Interviewer: How does a small helical binder grip a site where oily side chains sit among charged ones? The target is a nuclease A inhibitor-like protein from Rotaria sp. Silwood1.

Target sequence: MYQNMLEKNKDDDSLLLRLRQLTKDLWYISEADYPLEPVSFPTPLSNKRLIEFAQPQSPTGTRVERQDLTEFLRYYTSEDNAEALGDPALTRRFQALESFLKRELEHVYVYRVGDEPRIVVLALGTTKDGQRLVGFRTVSIET

Starting binder sequence: MKKPDKKYTIEEAEYYIEIYKDEIHRFKRILKSGLPKNSKEYKETKKKLEEAYKDFLFFKIQLRKFKQ

Predicted complex (target, then binder):
């Protein structure tokens, strides 16, 4: 038991270390700017657990909306949009993050938890061994 | 979308951020007004929203660069 827990934490720590490197000084820009924070949670996935992961004291009826990762990141990762933003390095950062999540994880989606003006965003996929939900947390401010 | 060649001041970036934020809010209200999603007006408003959001992001990114 104890050794198995340590081995699973080592795999989880490796993914989180890579995510920390990928998300360092990276920000999701909405009406306010919030950092991307790497996260890891135990499976299974449900709306109740998503609400708890996002804001543990939220009401039971808190809204949860699912979005494709590519759609969520489209303004940052599309080459057409990269030119409009005028920051190719930022585009490459988000492209690398998206590629990493899609390569290392299965069933990657973005979960928007709550309602305007403050929406907690959890981008999560399932690890190959099925034990963890891994990705990043940020906040979207939409008034 | 225009690609500005000039550097913007902090005050200019803040001004344009507010302009495009107001446009984003206006277009969102139109999209929530009950228009059929296959209508010409809905599709045109959605395109205008996407364009306004890109401009909003551009100026937000410029403003962050001033803080570095």
């Amino acid at each position: 038991m104890y050794q198995n827990m340590l081995e699973k934490n080592k795999d989880d720590d490796s993914l989180l270390l890579r995510l920390r490197q990928l998300t360092k000084d990276l920000w999701y820009i909405s009406e306010a700017d919030y950092p991307l924070e790497p996260v890891s949670f135990p499976t299974p996935l449900s709306n109740k657990r998503l609400i708890e992961f996002a804001q543990p004291q939220s009401p039971t009826g808190t809204r949860v909306e699912r979005q494709d990762l590519t759609e969520f990141l489209r303004y940052y990762t599309s080459e057409d949009n990269a030119e409009a933003l005028g920051d190719p390095a930022l585009t490459r950062r988000f492209q690398a993050l998206e590629s990493f999540l899609k390569r290392e994880l299965e069933h990657v989606y973005v979960y928007r938890v709550g309602d305007e003006p403050r929406i907690v965003v959890l981008a999560l996929g399932t690890t190959k061994d099925g034990q963890r939900l891994v990705g990043f947390r940020t906040v979207s401010i939409e008034t | 979308m225009k690609k500005p060649d000039k550097k913007y001041t902090i005050e200019e970036a803040e001004y344009y951020i507010e302009i495009y934020k107001d446009e984003i809010h206006r277009f969102k209200r139109i999209l929530k007004s009950g228009l059929p999603k296959n209508s010409k007006e809905y599709k045109e408003t959605k395109k205008k929203l996407e364009e306004a959001y890109k401009d909003f992001l551009f100026f937000k990114i410029q403003l962050r660069k001033f803080k570095q």

Designer: It has to cover the oily surface while accommodating the charges. Every structure and effect here is computed, and none rests on measured binding.

Interviewer: On the binder's second helix, K54 touches the target's Y75 and N81, while R64 touches target W27 and I29 and pairs with D33. Does K54→E + R64→Q weaken binding?

Designer: Yes, the prediction is weaker. E54 loses N81, and Q64 keeps only a hydrogen bond to D33. Removing positive charge may suit this largely acidic site poorly.

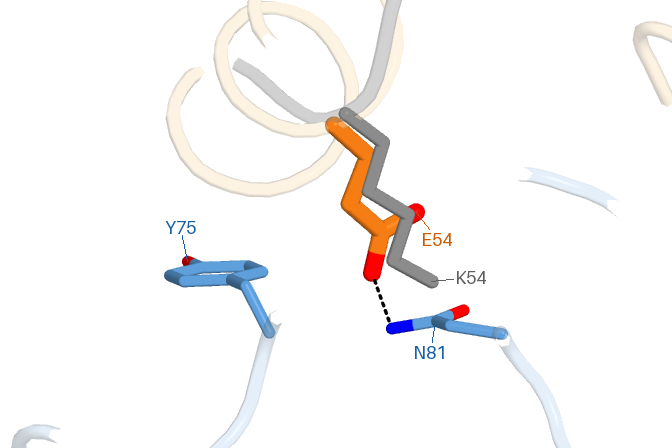
K54→E beside target Y75 and N81, with the old side chain gray, the new one orange and target residues blue. In every panel, a dashed line is a polar contact in that particular model; some don't hold up in repeat predictions, and the text doesn't count them.

Interviewer: Binder Y53 rests on target Y75 and hydrogen-bonds to I29's backbone. What consequence does Y53→F + R64→L have?

Designer: Predicted binding becomes weaker. F53 lacks the bonding hydroxyl, and L64 touches only target I29. Both mutants so far lose the D33 salt bridge, a plausible shared cause.

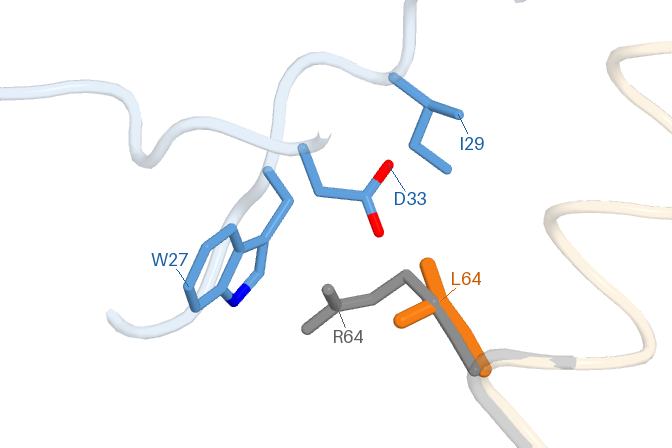
R64→L with target W27, I29 and D33.

Interviewer: Binder E50 pairs with target R74 and hydrogen-bonds to Y75. What happens if we go with E50→D + K54→V?

Designer: It improves in the model, making this the best design so far. D50 keeps both interactions and also lies against Y75, while V54 touches target Y75, N81 and A84. Shorter side chains may fit more snugly, though neither change is isolated.

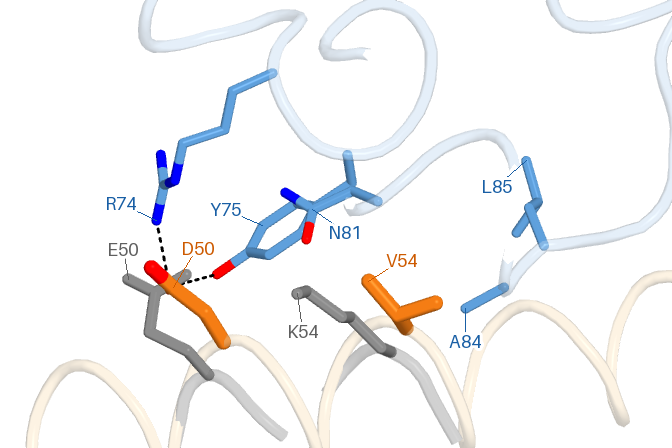
K54→V + E50→D with target R74, Y75, N81, A84 and L85.

Interviewer: Binder F56 covers target S30 and E31, and F58 grazes A84 and L85. What is the expected effect of F56→Q + F58→I?

Designer: It is expected to diminish binding greatly. I58 settles against A84 and L85, but Q56 finds no stable partner. Losing the ring's cover over that loop is the likelier cost.

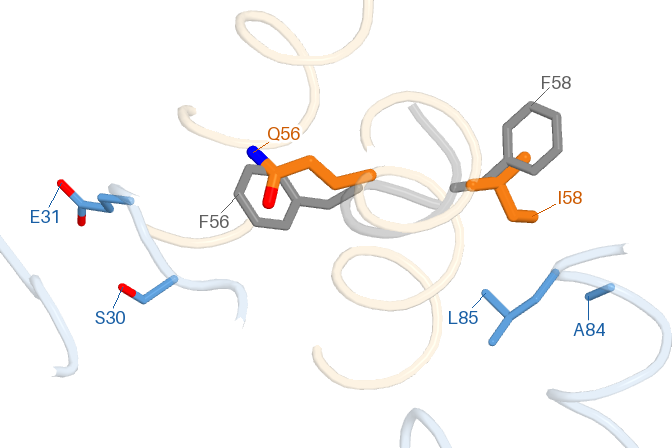
F58→I + F56→Q with target S30, E31, A84 and L85.

Interviewer: Binder K60 contacts target I29, S30's backbone and D33, while K65 now pairs with D87. Which direction does binding move with K60→P + K65→Y?

Designer: Sharply downward in the prediction, with no reliable bound arrangement. Proline probably disrupts the helix, and both changes remove a partner for a target aspartate.

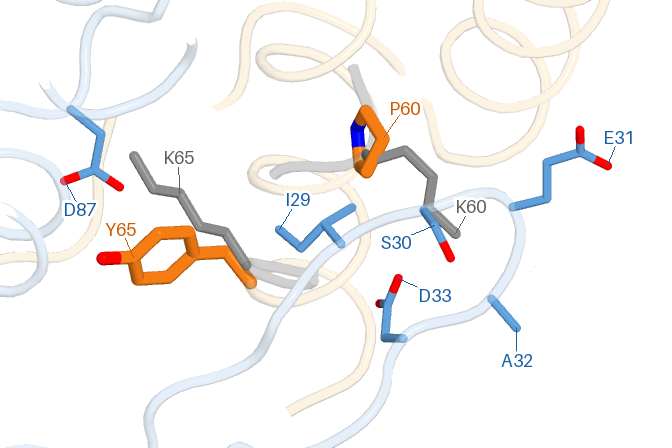
K60→P + K65→Y laid onto the earlier design's pose, with target I29, S30, E31, A32, D33 and D87.

Interviewer: K21, on the binder's first helix, leans on target E31, as does F56. Does K21→F + F56→Q improve or worsen binding?

Designer: It worsens predicted binding greatly. F21 still touches E31, but Q56 again sits idle, and binder K60 loses its salt bridge to target D33. Suspicion of F56→Q grows.

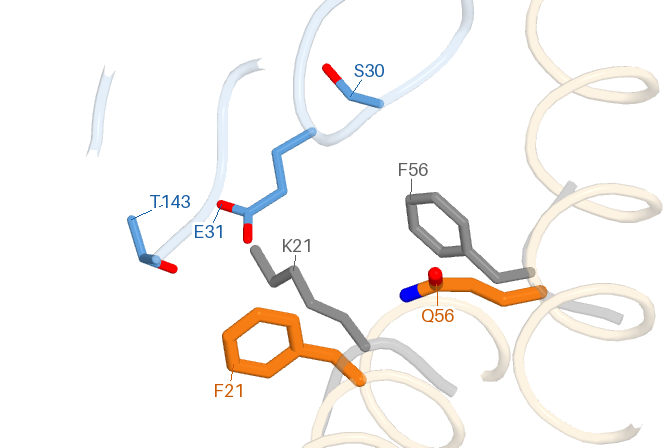
K21→F + F56→Q with target S30, E31 and T143.

Interviewer: Binder K3 has no lasting target contact, K46 lies near the like-charged target R74, and Y53 now only rests on Y75. Does K3→N + K46→S + Y53→V make a weaker binder?

Designer: No, a stronger one by prediction, and it becomes the best design so far. V53 still touches Y75, so a large ring seems unnecessary. N3 and S46 hold no contacts. The like-charge encounter disappears, but the credit can't be assigned.

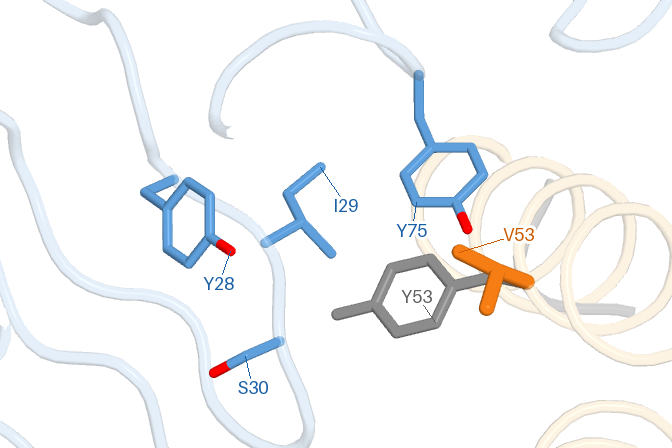
Y53→V with target Y28, I29, S30 and Y75.

Interviewer: Binder L57 nestles among target I29, Y75 and L85, and R64 meets W27 and D33. What consequence does L57→R + R64→D have?

Designer: Modelled binding becomes far weaker. R57 hydrogen-bonds to target Y28 and I29's backbone but loses L85, while D64 faces D33. A charge in an oily pocket and repulsion between acids probably both hurt.

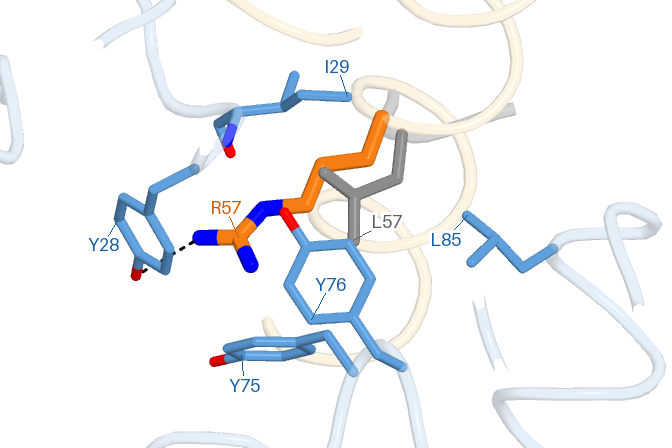
L57→R with target Y28, I29, Y75, Y76 and L85.

Interviewer: Binder H25 hydrogen-bonds to target E31 and T143, and F58 lies on L85 and G86. What happens with H25→K + F58→A?

Designer: Predicted binding is roughly unchanged, so neither is kept. K25 still bonds to T143, while A58 only grazes target A84 and L85. The ring at 58 seems dispensable.

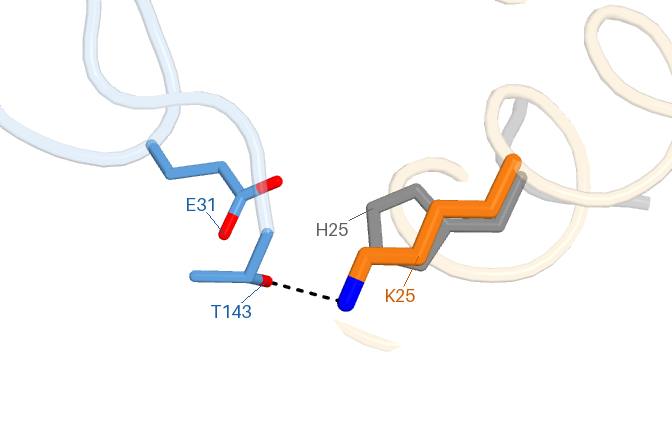
H25→K with target E31 and T143.

Interviewer: Binder D5, E14 and S46 have no lasting target contacts. What should we expect from D5→Q + E14→K + S46→K?

Designer: Essentially no effect is expected. Q5 and K14 stay uninvolved, and K46 again approaches target R74. That suggests removing this lysine contributed little to the earlier gain.

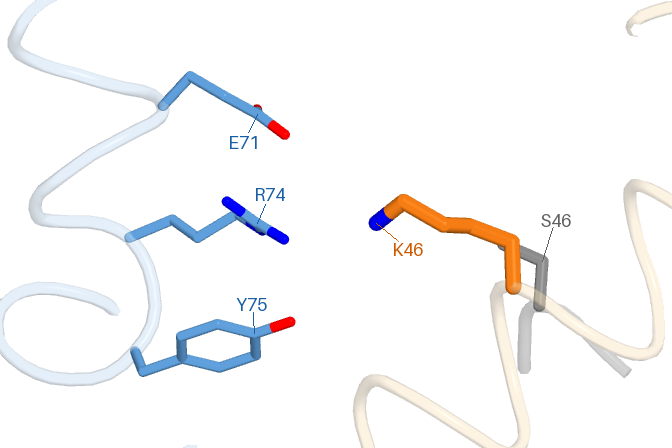
S46→K with target E71, R74 and Y75.

Interviewer: With binder H25 bonded to target E31 and T143, and S46 free, which direction does binding move with H25→K + S46→K?

Designer: It stays about flat in the model. K25 holds T143 without bonding to E31, and K46 sits near R74. Both lysines again appear tolerated, and neither is kept.

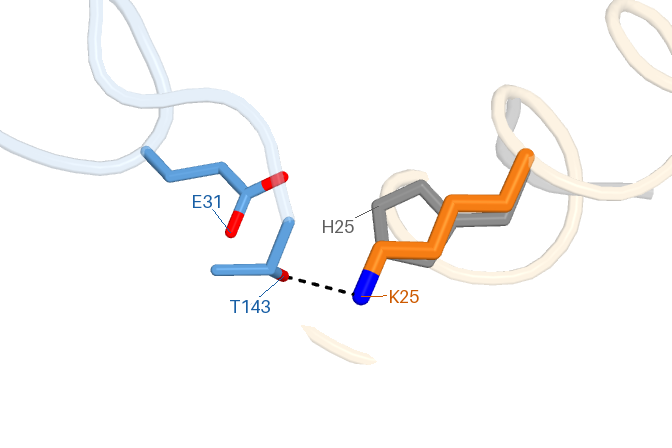
H25→K with target E31 and T143.

Interviewer: Back to binder K21, against target E31. Does K21→M + H25→K + F58→A improve or worsen binding?

Designer: It worsens it, by prediction, although M21 touches E31, K25 gains a salt bridge there and A58 touches target L85. The latter two changes were neutral together, which implicates K21→M. Position 21 may benefit from positive charge near E31.

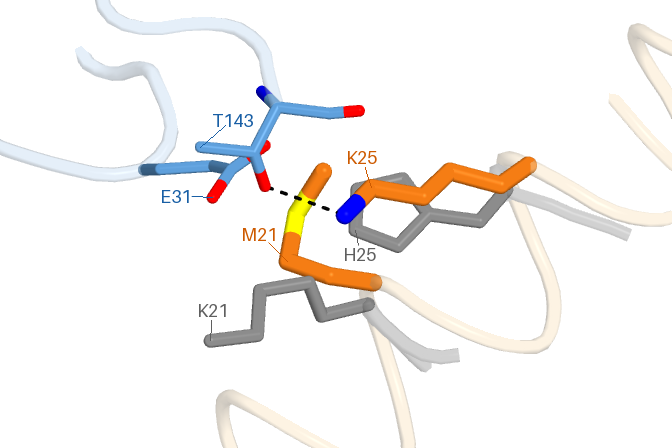
H25→K + K21→M with target E31 and T143.

Interviewer: Binder V53 touches target Y75, L57 fills the oily pocket, and K65 holds D87 and G86's backbone. Does V53→F + L57→I + K65→D weaken binding?

Designer: Yes, it is predicted to be far weaker. F53 keeps Y75, and I57 keeps the pocket contacts and adds target Y76, but D65 loses both partners. Charge reversal is a likely cost, though altered packing may contribute.

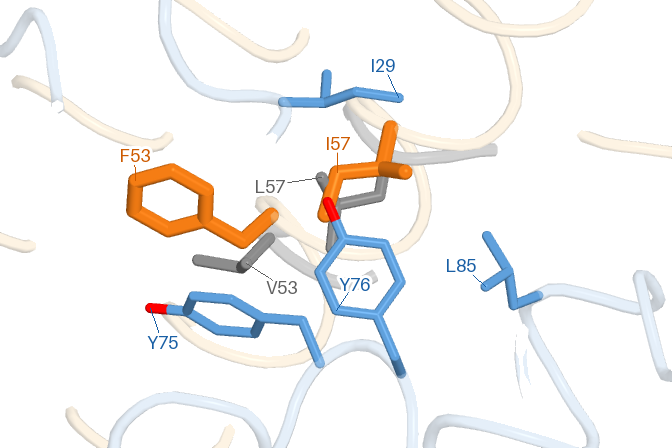
L57→I + V53→F with target I29, Y75, Y76 and L85.

Interviewer: Binder I61 sits on target L85 and L90, K21 on E31, and R64 on W27 and D33. What consequence does K21→T + I61→R + R64→I have?

Designer: Computed binding becomes much weaker. T21 loses contact, R61 keeps only L90, and I64 touches target I29 and D33 without a salt bridge. Charge on an oily patch and grease beside an acid both look mismatched.

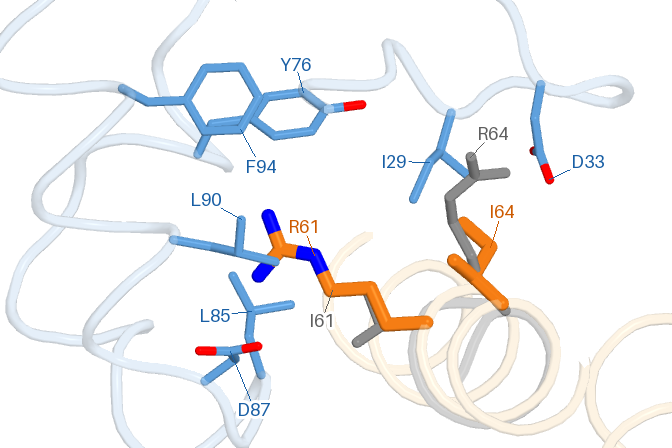
I61→R + R64→I with target I29, D33, Y76, L85, D87, L90 and F94.

Interviewer: Binder L57 occupies the pocket, and neighboring F58 covers target L85 and G86. What happens if we go with L57→F + F58→L?

Designer: Predicted binding gets far weaker, and no dependable pose emerges. Since 58 tolerated alanine, the likelier problem is a ring crowding the pocket at 57.

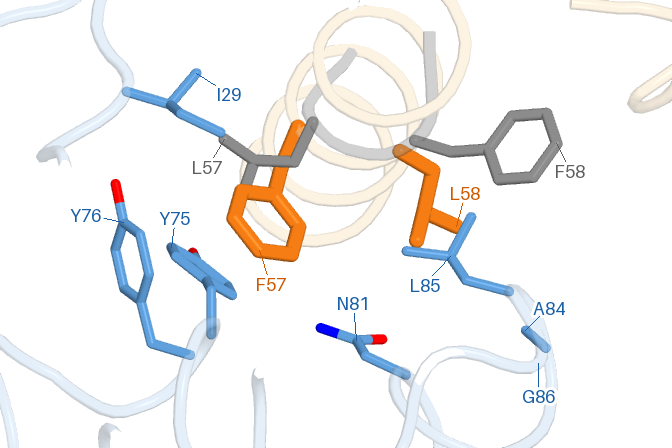
L57→F + F58→L with target I29, Y75, Y76, N81, A84, L85 and G86.

Interviewer: Binder V54 touches target Y75 and A84, F56 covers S30, and K60 holds I29, D33 and the backbone of S30 and E31. What is the expected effect of V54→I + F56→V + K60→R?

Designer: It is expected to diminish binding greatly. I54 adds target N81 and L85, and R60 keeps the lysine's contacts, but V56 loses touch and binder H25 loses its bond to E31. Losing F56 is again the main suspect, though never tested alone.

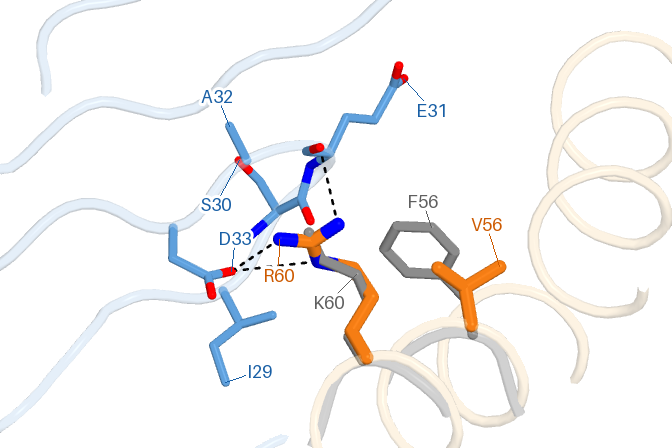
K60→R + F56→V with target I29, S30, E31, A32 and D33.

Interviewer: Which design comes out best overall?

Designer: The one carrying K3→N + K46→S + E50→D + Y53→V + K54→V, predicted to bind far better than the start.

Final sequence: MKNPDKKYTIEEAEYYIEIYKDEIHRFKRILKSGLPKNSKEYKETSKKLDEAVVDFLFFKIQLRKFKQ

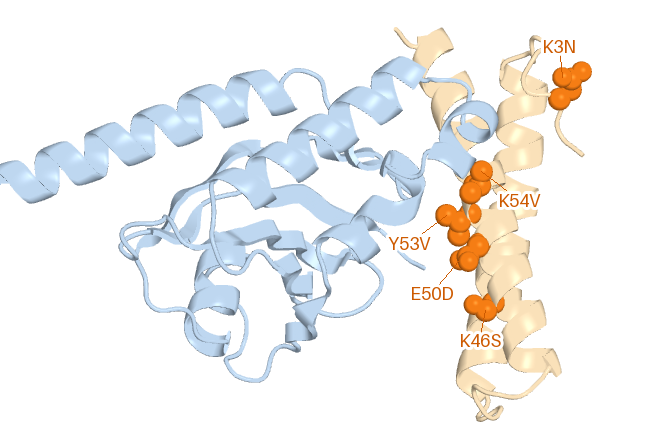
The final complex, with the target pale blue, the binder pale orange and side chains differing from the start as orange spheres.

Interviewer: So what does this target want from a binder?

Designer: The predictions favor an oily center on the second helix: leucine at 57 among target I29, Y75 and L85, isoleucine at 61 on L85 and L90, compact valines at 53 and 54 against Y75, and phenylalanine at 56 over S30.

Around it they favor complementary charges: binder D50 for target R74, K60 and R64 for D33, K65 for D87, and K21 near E31. Position 25 accepts histidine or lysine bonding to target T143, and 46 and 58 appear forgiving.

They disfavor charge at 57 or 61, a ring at 57, losing the ring at 56, proline in the helix and removing the positive charges facing the target's acids. These lessons are inferred from changes made in combination.